Researcher: A loop tyrosine stands out at this site, with several binder side chains gathered around it. It belongs to our target, a TonB C-terminal domain-containing protein from Bacteroidota.

The target sequence is: MSDGEYMDTTSGNNEQCKEVNTYYYSVGGKYPESSSSLLKEAQIFLEKNSKTYSNNGYITFRFRINCDGKMMKKVQVLQTDENYKTNHFDKMFVNELFSFIKILDKWKIAKTKKDEPYSYITFITFKIKNGKVINIIP

The starting design, an 82-residue minibinder, is: NKEEILKELKGPMKELRELAEEAKKEGEKKDRPEIEAQKILIIDALRQLGVSEKKLEKLAKKFKASKYDADKVEKAIKEALN

The predicted pose of the binder on its target:
Amino acid sequence: MSDGEYMDTTSGNNEQCKEVNTYYYSVGGKYPESSSSLLKEAQIFLEKNSKTYSNNGYITFRFRINCDGKMMKKVQVLQTDENYKTNHFDKMFVNELFSFIKILDKWKIAKTKKDEPYSYITFITFKIKNGKVINIIP
Amino acid sequence: NKEEILKELKGPMKELRELAEEAKKEGEKKDRPEIEAQKILIIDALRQLGVSEKKLEKLAKKFKASKYDADKVEKAIKEALN
């Protein structure tokens, strides 16, 4: 996939980690918490200082998990309305969701058949209705 | 370029087909946001690979009409690439 908007993290820097175009579903790399459990955690996380929002649509964060199981620095953010057209949510709302994703620390370490670690691509999509997260996928 | 686009879409399409089969087994009354997420990823991939916004708008309408039918989704993608 080509470029889009990016957000940066300060973790997940491994220059010797092999980068391949492998996705989480090819390596059993779904985050090991259920979608319903993640949703509850995100809702609690967002309750602190959330402003009232009214937009509907989807926010997807796409990023790599490096060889040590950490989110790599560049994170692509994709924002659409409910009809999948490009849209932009309030920056503070997107940043709050990004802050939530950054605390996830149980990512699987992918390994080759020779037990060599490598990075993989994953994503998390938030479904937004009336400014509230109503689902997290996968 | 068409071959590369189809290669990039294999993963999201496989996931969408598996989710659609699960939806059939559970009945078709539940909202399936995970299927919508795969449709978003597919449309984004096509956008990043240069498919026009006019074609993507038509595709999005077909995707909403397809509900849980992976064959309709795949057919719509192939038509948009031609």

Modeller: That is the target's Tyr84, which meets the binder's second and third helices. All the structures and binding outcomes here are computed predictions, not measurements. Each mutant is compared with the template, the best design so far.

Researcher: Could E57D, in helix 3, give the binder a tighter hold?

Modeller: No, the predicted hold stays similar. Glu57 only grazes the target's Lys85, while the shorter Asp forms a salt bridge with it. Helix 1 gains contacts and helix 2 loses some, with no net benefit, so Glu stays.

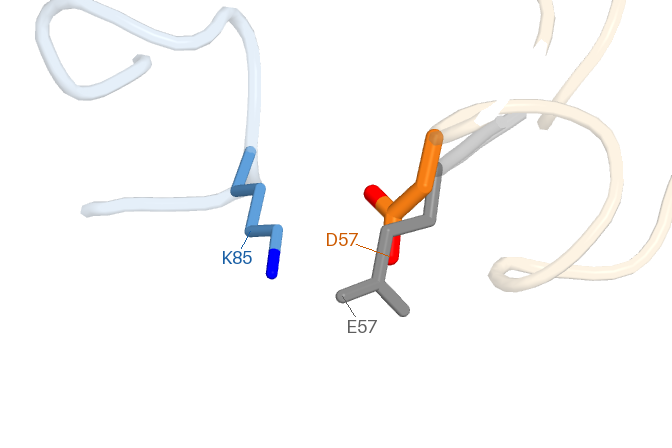
E57D beside the target's Lys85, with the old side chain gray, the new one orange and target residues blue. In every panel, a dashed line is a polar contact in that particular model; the text counts only contacts that most of the models share.

Researcher: How does K39Q, in helix 2, compare with the template in affinity?

Modeller: It is predicted to outperform it by far. Lys39 lies against the target's Tyr84; the neutral Gln keeps that contact and adds a hydrogen bond. The binder's Glu36 trades its own bond to Tyr84 for a salt bridge with the target's Lys127. Losing the nearby positive charge may favor that rearrangement. This mutant becomes the template.

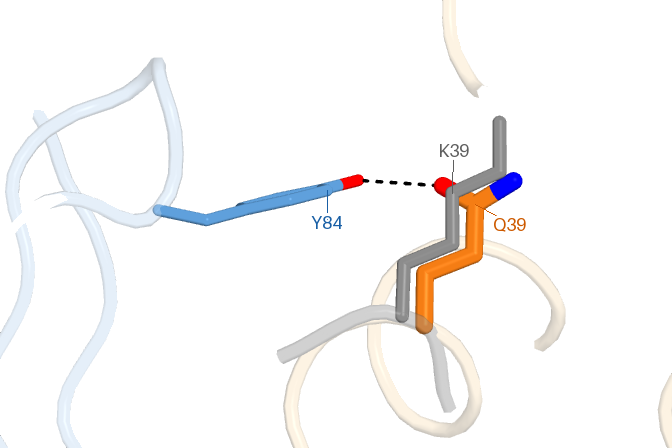
K39Q with the target's Tyr84.

Researcher: Is E8D, in helix 1, an upgrade or a downgrade?

Modeller: Neither; the prediction is a sideways move. Glu8 touches and hydrogen-bonds to the target's Tyr23 and forms a salt bridge with its Arg62. Asp keeps only the Tyr23 contact, but the binder's Asp44 picks up Arg62, perhaps compensating.

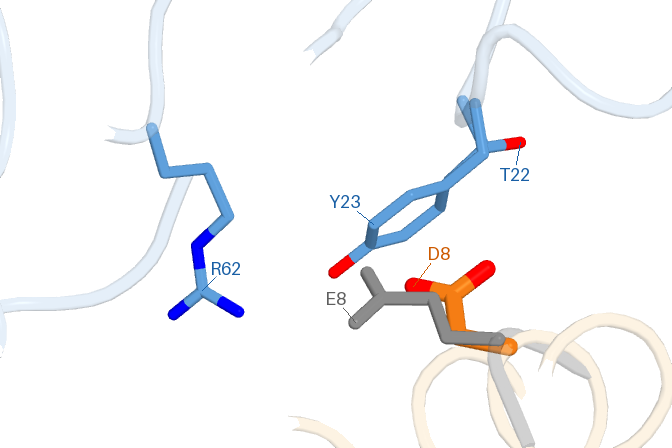
E8D with the target's Thr22, Tyr23 and Arg62.

Researcher: If we swap in E36R, in helix 2, does the binder hold on any differently?

Modeller: Yes, it is predicted to lose much of its hold. Glu36 rests against the target's Tyr58, hydrogen-bonds to it and pairs with its Lys127. With Arg, the binder cannot be placed reliably, plausibly because a bulky positive group now faces that lysine.

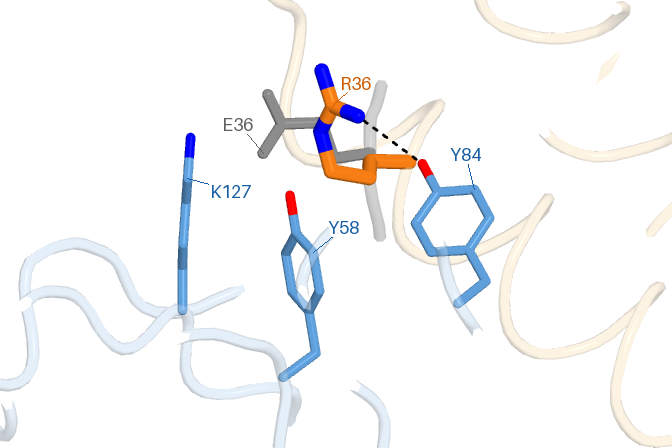
E36R with the target's Tyr58, Tyr84 and Lys127.

Researcher: How does A60L, in helix 3, fare against the target?

Modeller: Far worse, by prediction. Ala60 just brushes the target's Asn83 and Tyr84, and Leu yields no trustworthy binding arrangement. There may be too little room beside that loop for a larger side chain.

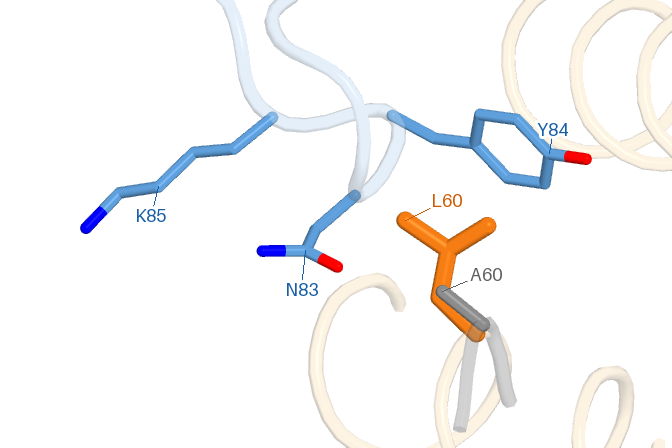
A60L laid onto the earlier design's pose, with the target's Asn83, Tyr84 and Lys85.

Researcher: Could R47K, in helix 2, tighten the hold?

Modeller: No, the modelled hold is much the same. Arg47 skims the target's loop from Tyr84 to Thr86. Lys forms a salt bridge with the target's Asp3 and a hydrogen bond to Thr86, yet neither these nor contacts gained elsewhere improve the result, so Arg stays.

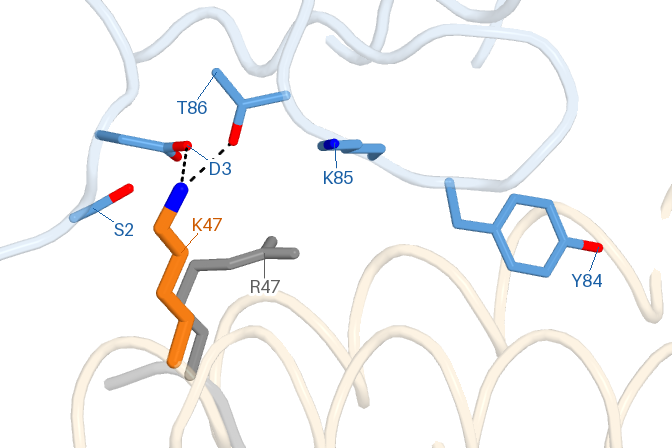
R47K with the target's Ser2, Asp3, Tyr84, Lys85 and Thr86.

Researcher: How does E34H, also in helix 2, measure up?

Modeller: Its predicted affinity falls short of the template's. Glu34 lies against the target's Ile137, and His reaches Pro138 as well. However, helix 1 loses contacts with the target's Tyr23 and Tyr25, so accommodating the ring may shift the binder.

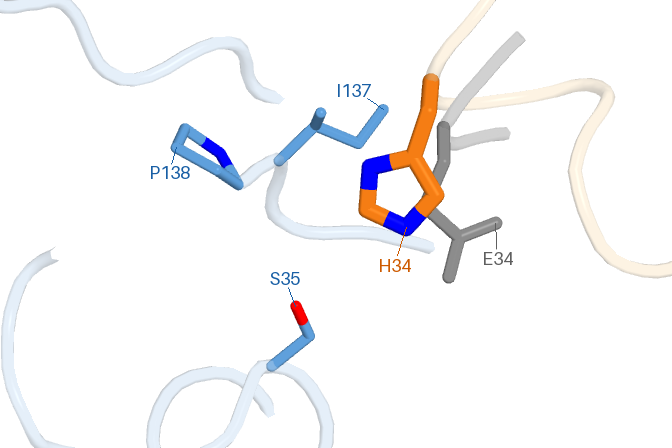
E34H with the target's Ser35, Ile137 and Pro138.

Researcher: Is I43V, in helix 2, a step up or down?

Modeller: Neither, as computed. Both Ile and Val nestle against the target's Tyr84, so the smaller branched side chain seems sufficient. The template keeps Ile.

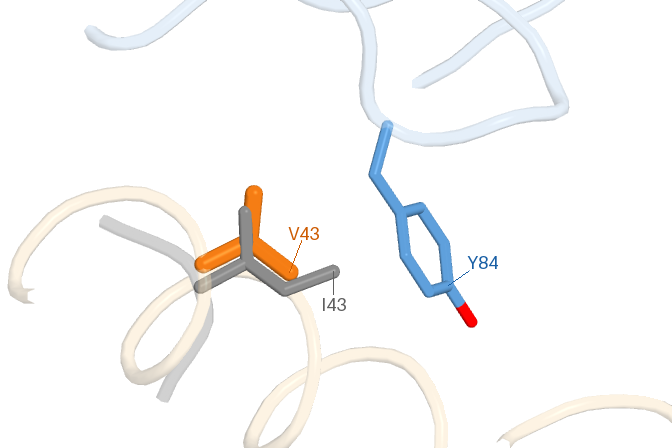
I43V with the target's Tyr84.

Researcher: Does swapping in E8R change the hold?

Modeller: Not really; the prediction is about the same as before. Arg still touches the target's Tyr23, but loses the hydrogen bond and brings a like charge near its Arg62. Tolerance of that reversal suggests Glu8's salt bridge contributes little.

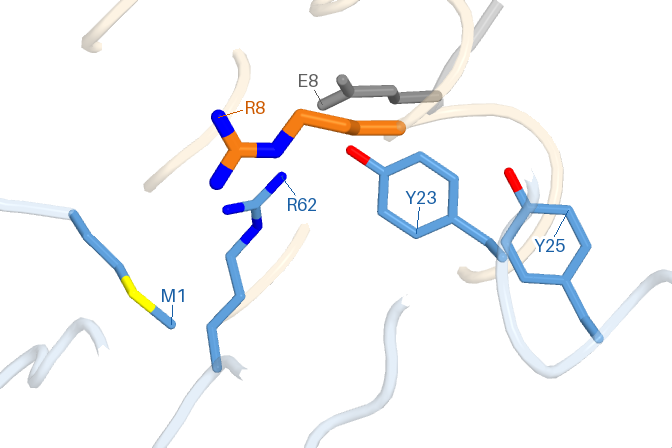
E8R with the target's Met1, Tyr23, Tyr25 and Arg62.

Researcher: How does G11Q, in helix 1, fare?

Modeller: It is expected to fare worse. Gly11 makes only a glancing contact with the target's Tyr25. Gln settles against that ring while the binder's Pro12 loses it, so the added side chain may stop the helix approaching closely.

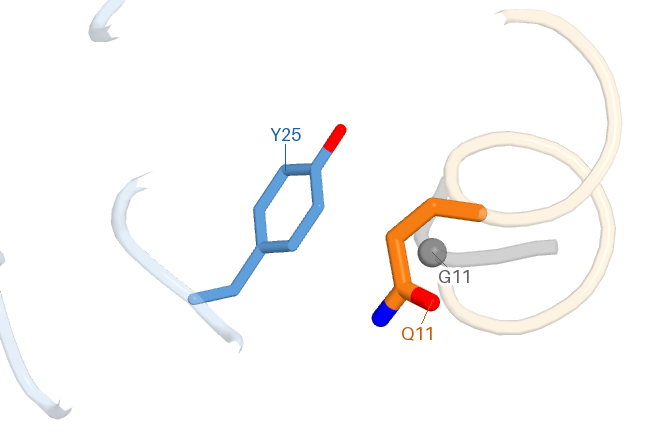
G11Q with the target's Tyr25.

Researcher: Could P33Y, early in helix 2, give a tighter hold?

Modeller: No, a looser one is predicted. Pro33 sits against the target's Asn135 and Ile137, and Tyr extends to its Lys127 too. The binder's Asp31 loses its salt bridge to that lysine, and helix 1 sheds contacts. The large ring may displace a more useful partner.

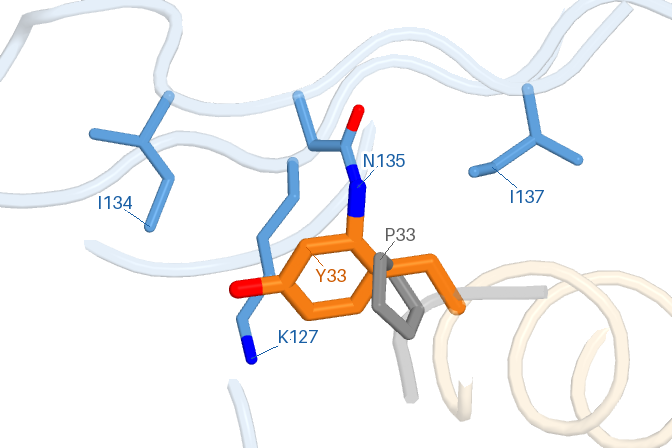
P33Y with the target's Lys127, Ile134, Asn135 and Ile137.

Researcher: How does E36D compare with the template?

Modeller: It falls short in predicted affinity. Asp retains Glu36's contact and hydrogen bond with the target's Tyr58, but the salt bridge to its Lys127 disappears, along with some helix 1 contacts. The charge is unchanged, so reach probably matters.

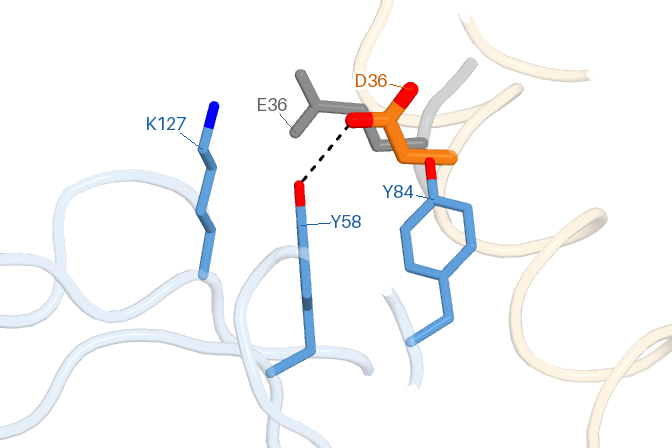
E36D with the target's Tyr58, Tyr84 and Lys127.

Researcher: Is L41D, in helix 2, an upgrade or a downgrade?

Modeller: A large predicted downgrade. Leu41 lies against the target's Phe123. Asp still touches that ring, but shielding a carboxylate from water on a hydrophobic surface is likely costly. Helix 1 also loses contacts with the target's Tyr23 and Tyr25.

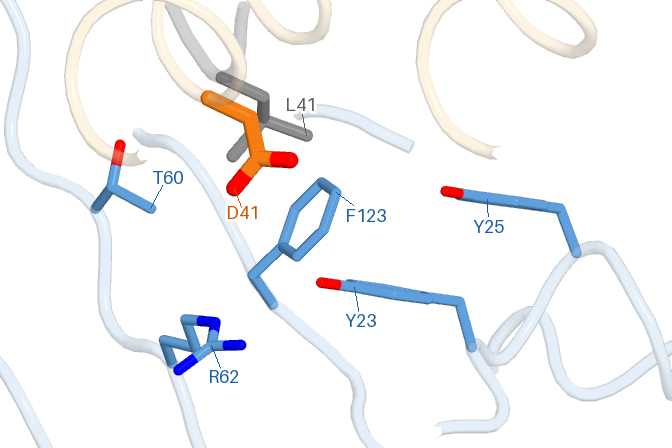
L41D with the target's Tyr23, Tyr25, Thr60, Arg62 and Phe123.

Researcher: With E36K, does the binder hold on any differently?

Modeller: Yes, its modelled hold is far weaker. Glu36's contacts with the target's Tyr58 vanish, and its salt bridge to Lys127 gives way to like charges close together. With Arg and Lys both much worse and Asp plainly worse, this position appears to need both negative charge and length.

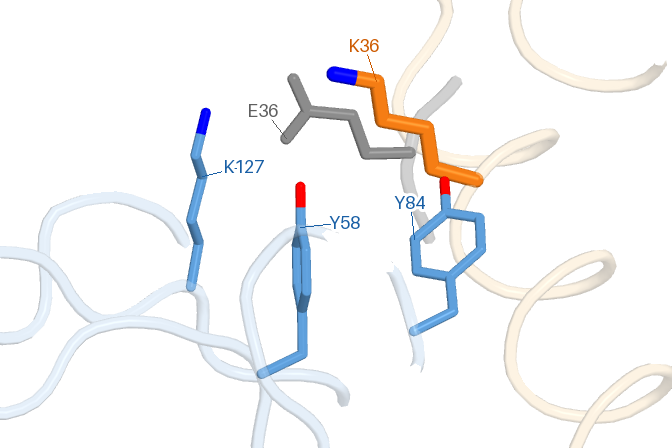
E36K with the target's Tyr58, Tyr84 and Lys127.

Researcher: How does E8T fare?

Modeller: About equally, by prediction. Thr keeps contact with the target's Tyr23 without Glu8's hydrogen bond or salt bridge, while the binder's Glu15 pairs with the target's Lys30. Every residue tried here touches Tyr23, and charge seems unimportant. Glu stays.

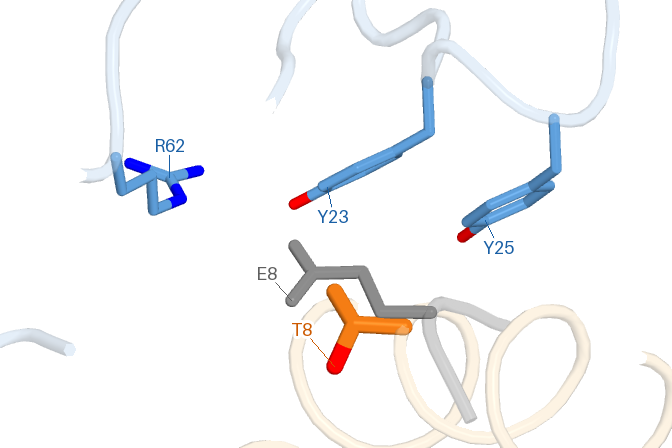
E8T with the target's Tyr23, Tyr25 and Arg62.

Researcher: Could Q48M, late in helix 2, tighten the hold?

Modeller: Yes, a tighter hold is predicted. Both Gln and Met touch the target's Met1, and a nonpolar side chain may suit that neighbor better. At the target's Tyr25, a hydrogen bond from the binder's Lys7 backbone appears as the Pro12 contact goes. These changes don't fully explain the gain. This mutant is the new template.

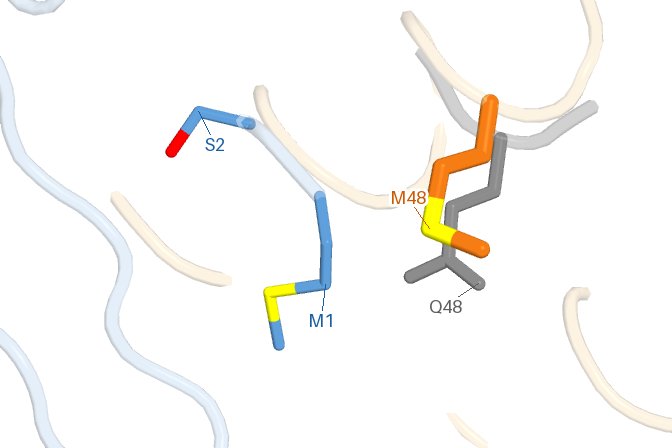
Q48M with the target's Met1 and Ser2.

Researcher: How does F63H, in helix 3, compare in affinity?

Modeller: It is predicted to fall far short. Phe63 lightly touches the target's Tyr84, whereas His makes no consistent target contact, and helix 1 rearranges its contacts. So light a touch hardly explains the drop; Phe may also support the binder's own hydrophobic core.

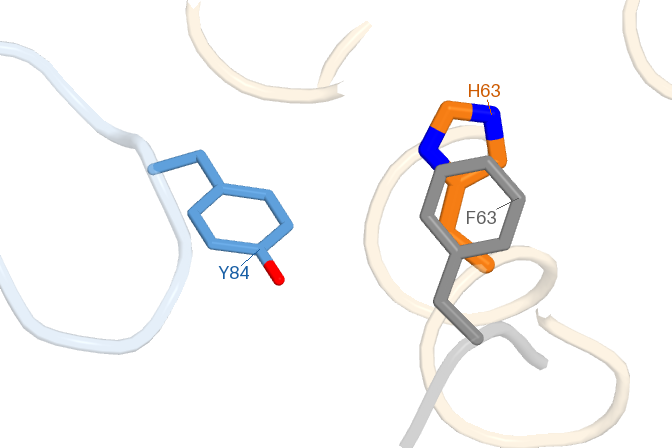
F63H with the target's Tyr84.

Researcher: On this template, which carries Met48, is I43V an upgrade or a downgrade?

Modeller: Neither; the computed move is sideways again. Val preserves Ile's contact with the target's Tyr84. The binder's Glu8 loses its hydrogen bond to the target's Tyr23 at no evident cost. Ile stays.

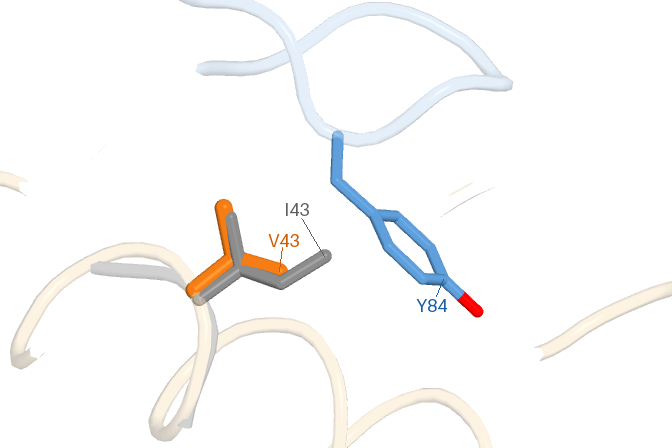
I43V in the Met48 template, with the target's Tyr84.

Researcher: If we swap in P12E, in helix 1, does the hold change?

Modeller: Yes, the binder is predicted to hold on better. Pro12 has no lasting target contact in this template, while Glu lies against the target's Tyr24 and Tyr25 and hydrogen-bonds to Tyr24. The binder's Glu15, Gln38 and Asp44 gain contacts too, though its Lys7 backbone bond goes. Removing a mid-helix proline may also steady the helix. This edit is carried forward.

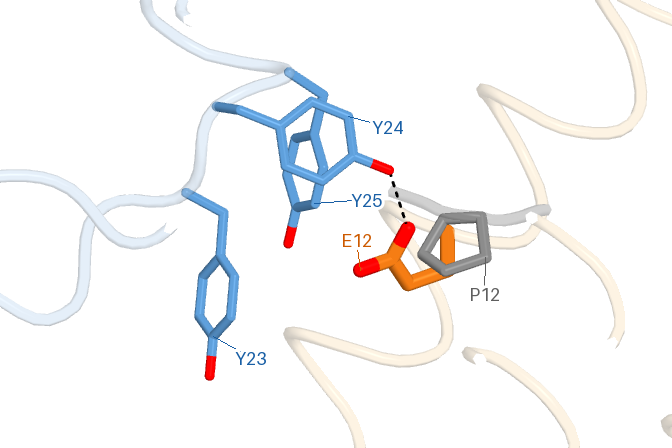
P12E with the target's Tyr23, Tyr24 and Tyr25.

Researcher: Which design is best overall?

Modeller: The one combining K39Q, Q48M and P12E. It is predicted to bind far better than the starting design, with a confidently modelled interface.

Its sequence is: NKEEILKELKGEMKELRELAEEAKKEGEKKDRPEIEAQQILIIDALRMLGVSEKKLEKLAKKFKASKYDADKVEKAIKEALN

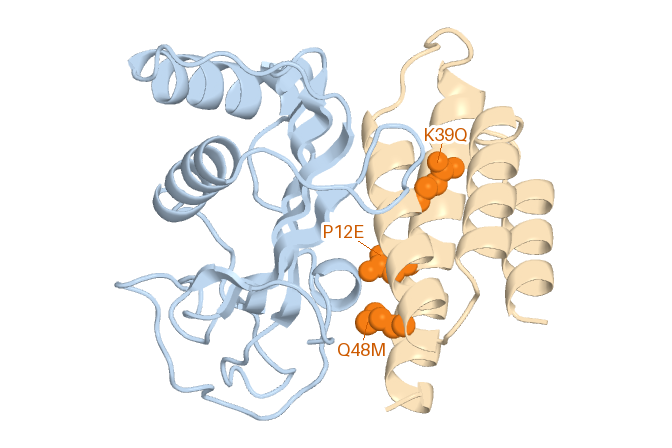
The whole final complex, with the target pale blue, the binder pale orange and the side chains changed from the start as orange spheres.

Researcher: What does this target want from a binder?

Modeller: The predictions favor enclosing the target's Tyr84 with the binder's hydrogen-bonding Gln39, hydrophobic Ile40, Ile or Val at 43, small Ala60 and aromatic Phe63. Along the target's strands, they favor Glu36, long enough to reach both Tyr58 and Lys127, and nonpolar Leu41 against Phe123. Compact Pro33 sits by the target's Ile137, with the binder's Asp31 paired to Lys127.

In helix 1, they favor Gly11 and Glu12 facing the target's Tyr24 and Tyr25. Met is preferred to Gln at binder position 48, although it is not among the final interface's main contacts. Positions 8, 47 and 57 tolerate the replacements tried.

On the binder, the predictions argue against a positive or shortened side chain at 36, a carboxylate at 41, His at 34 or 63, and extra bulk at 11, 33 or 60. They reward a new contact only some of the time, so each is best judged alongside what the rest of the interface gives up.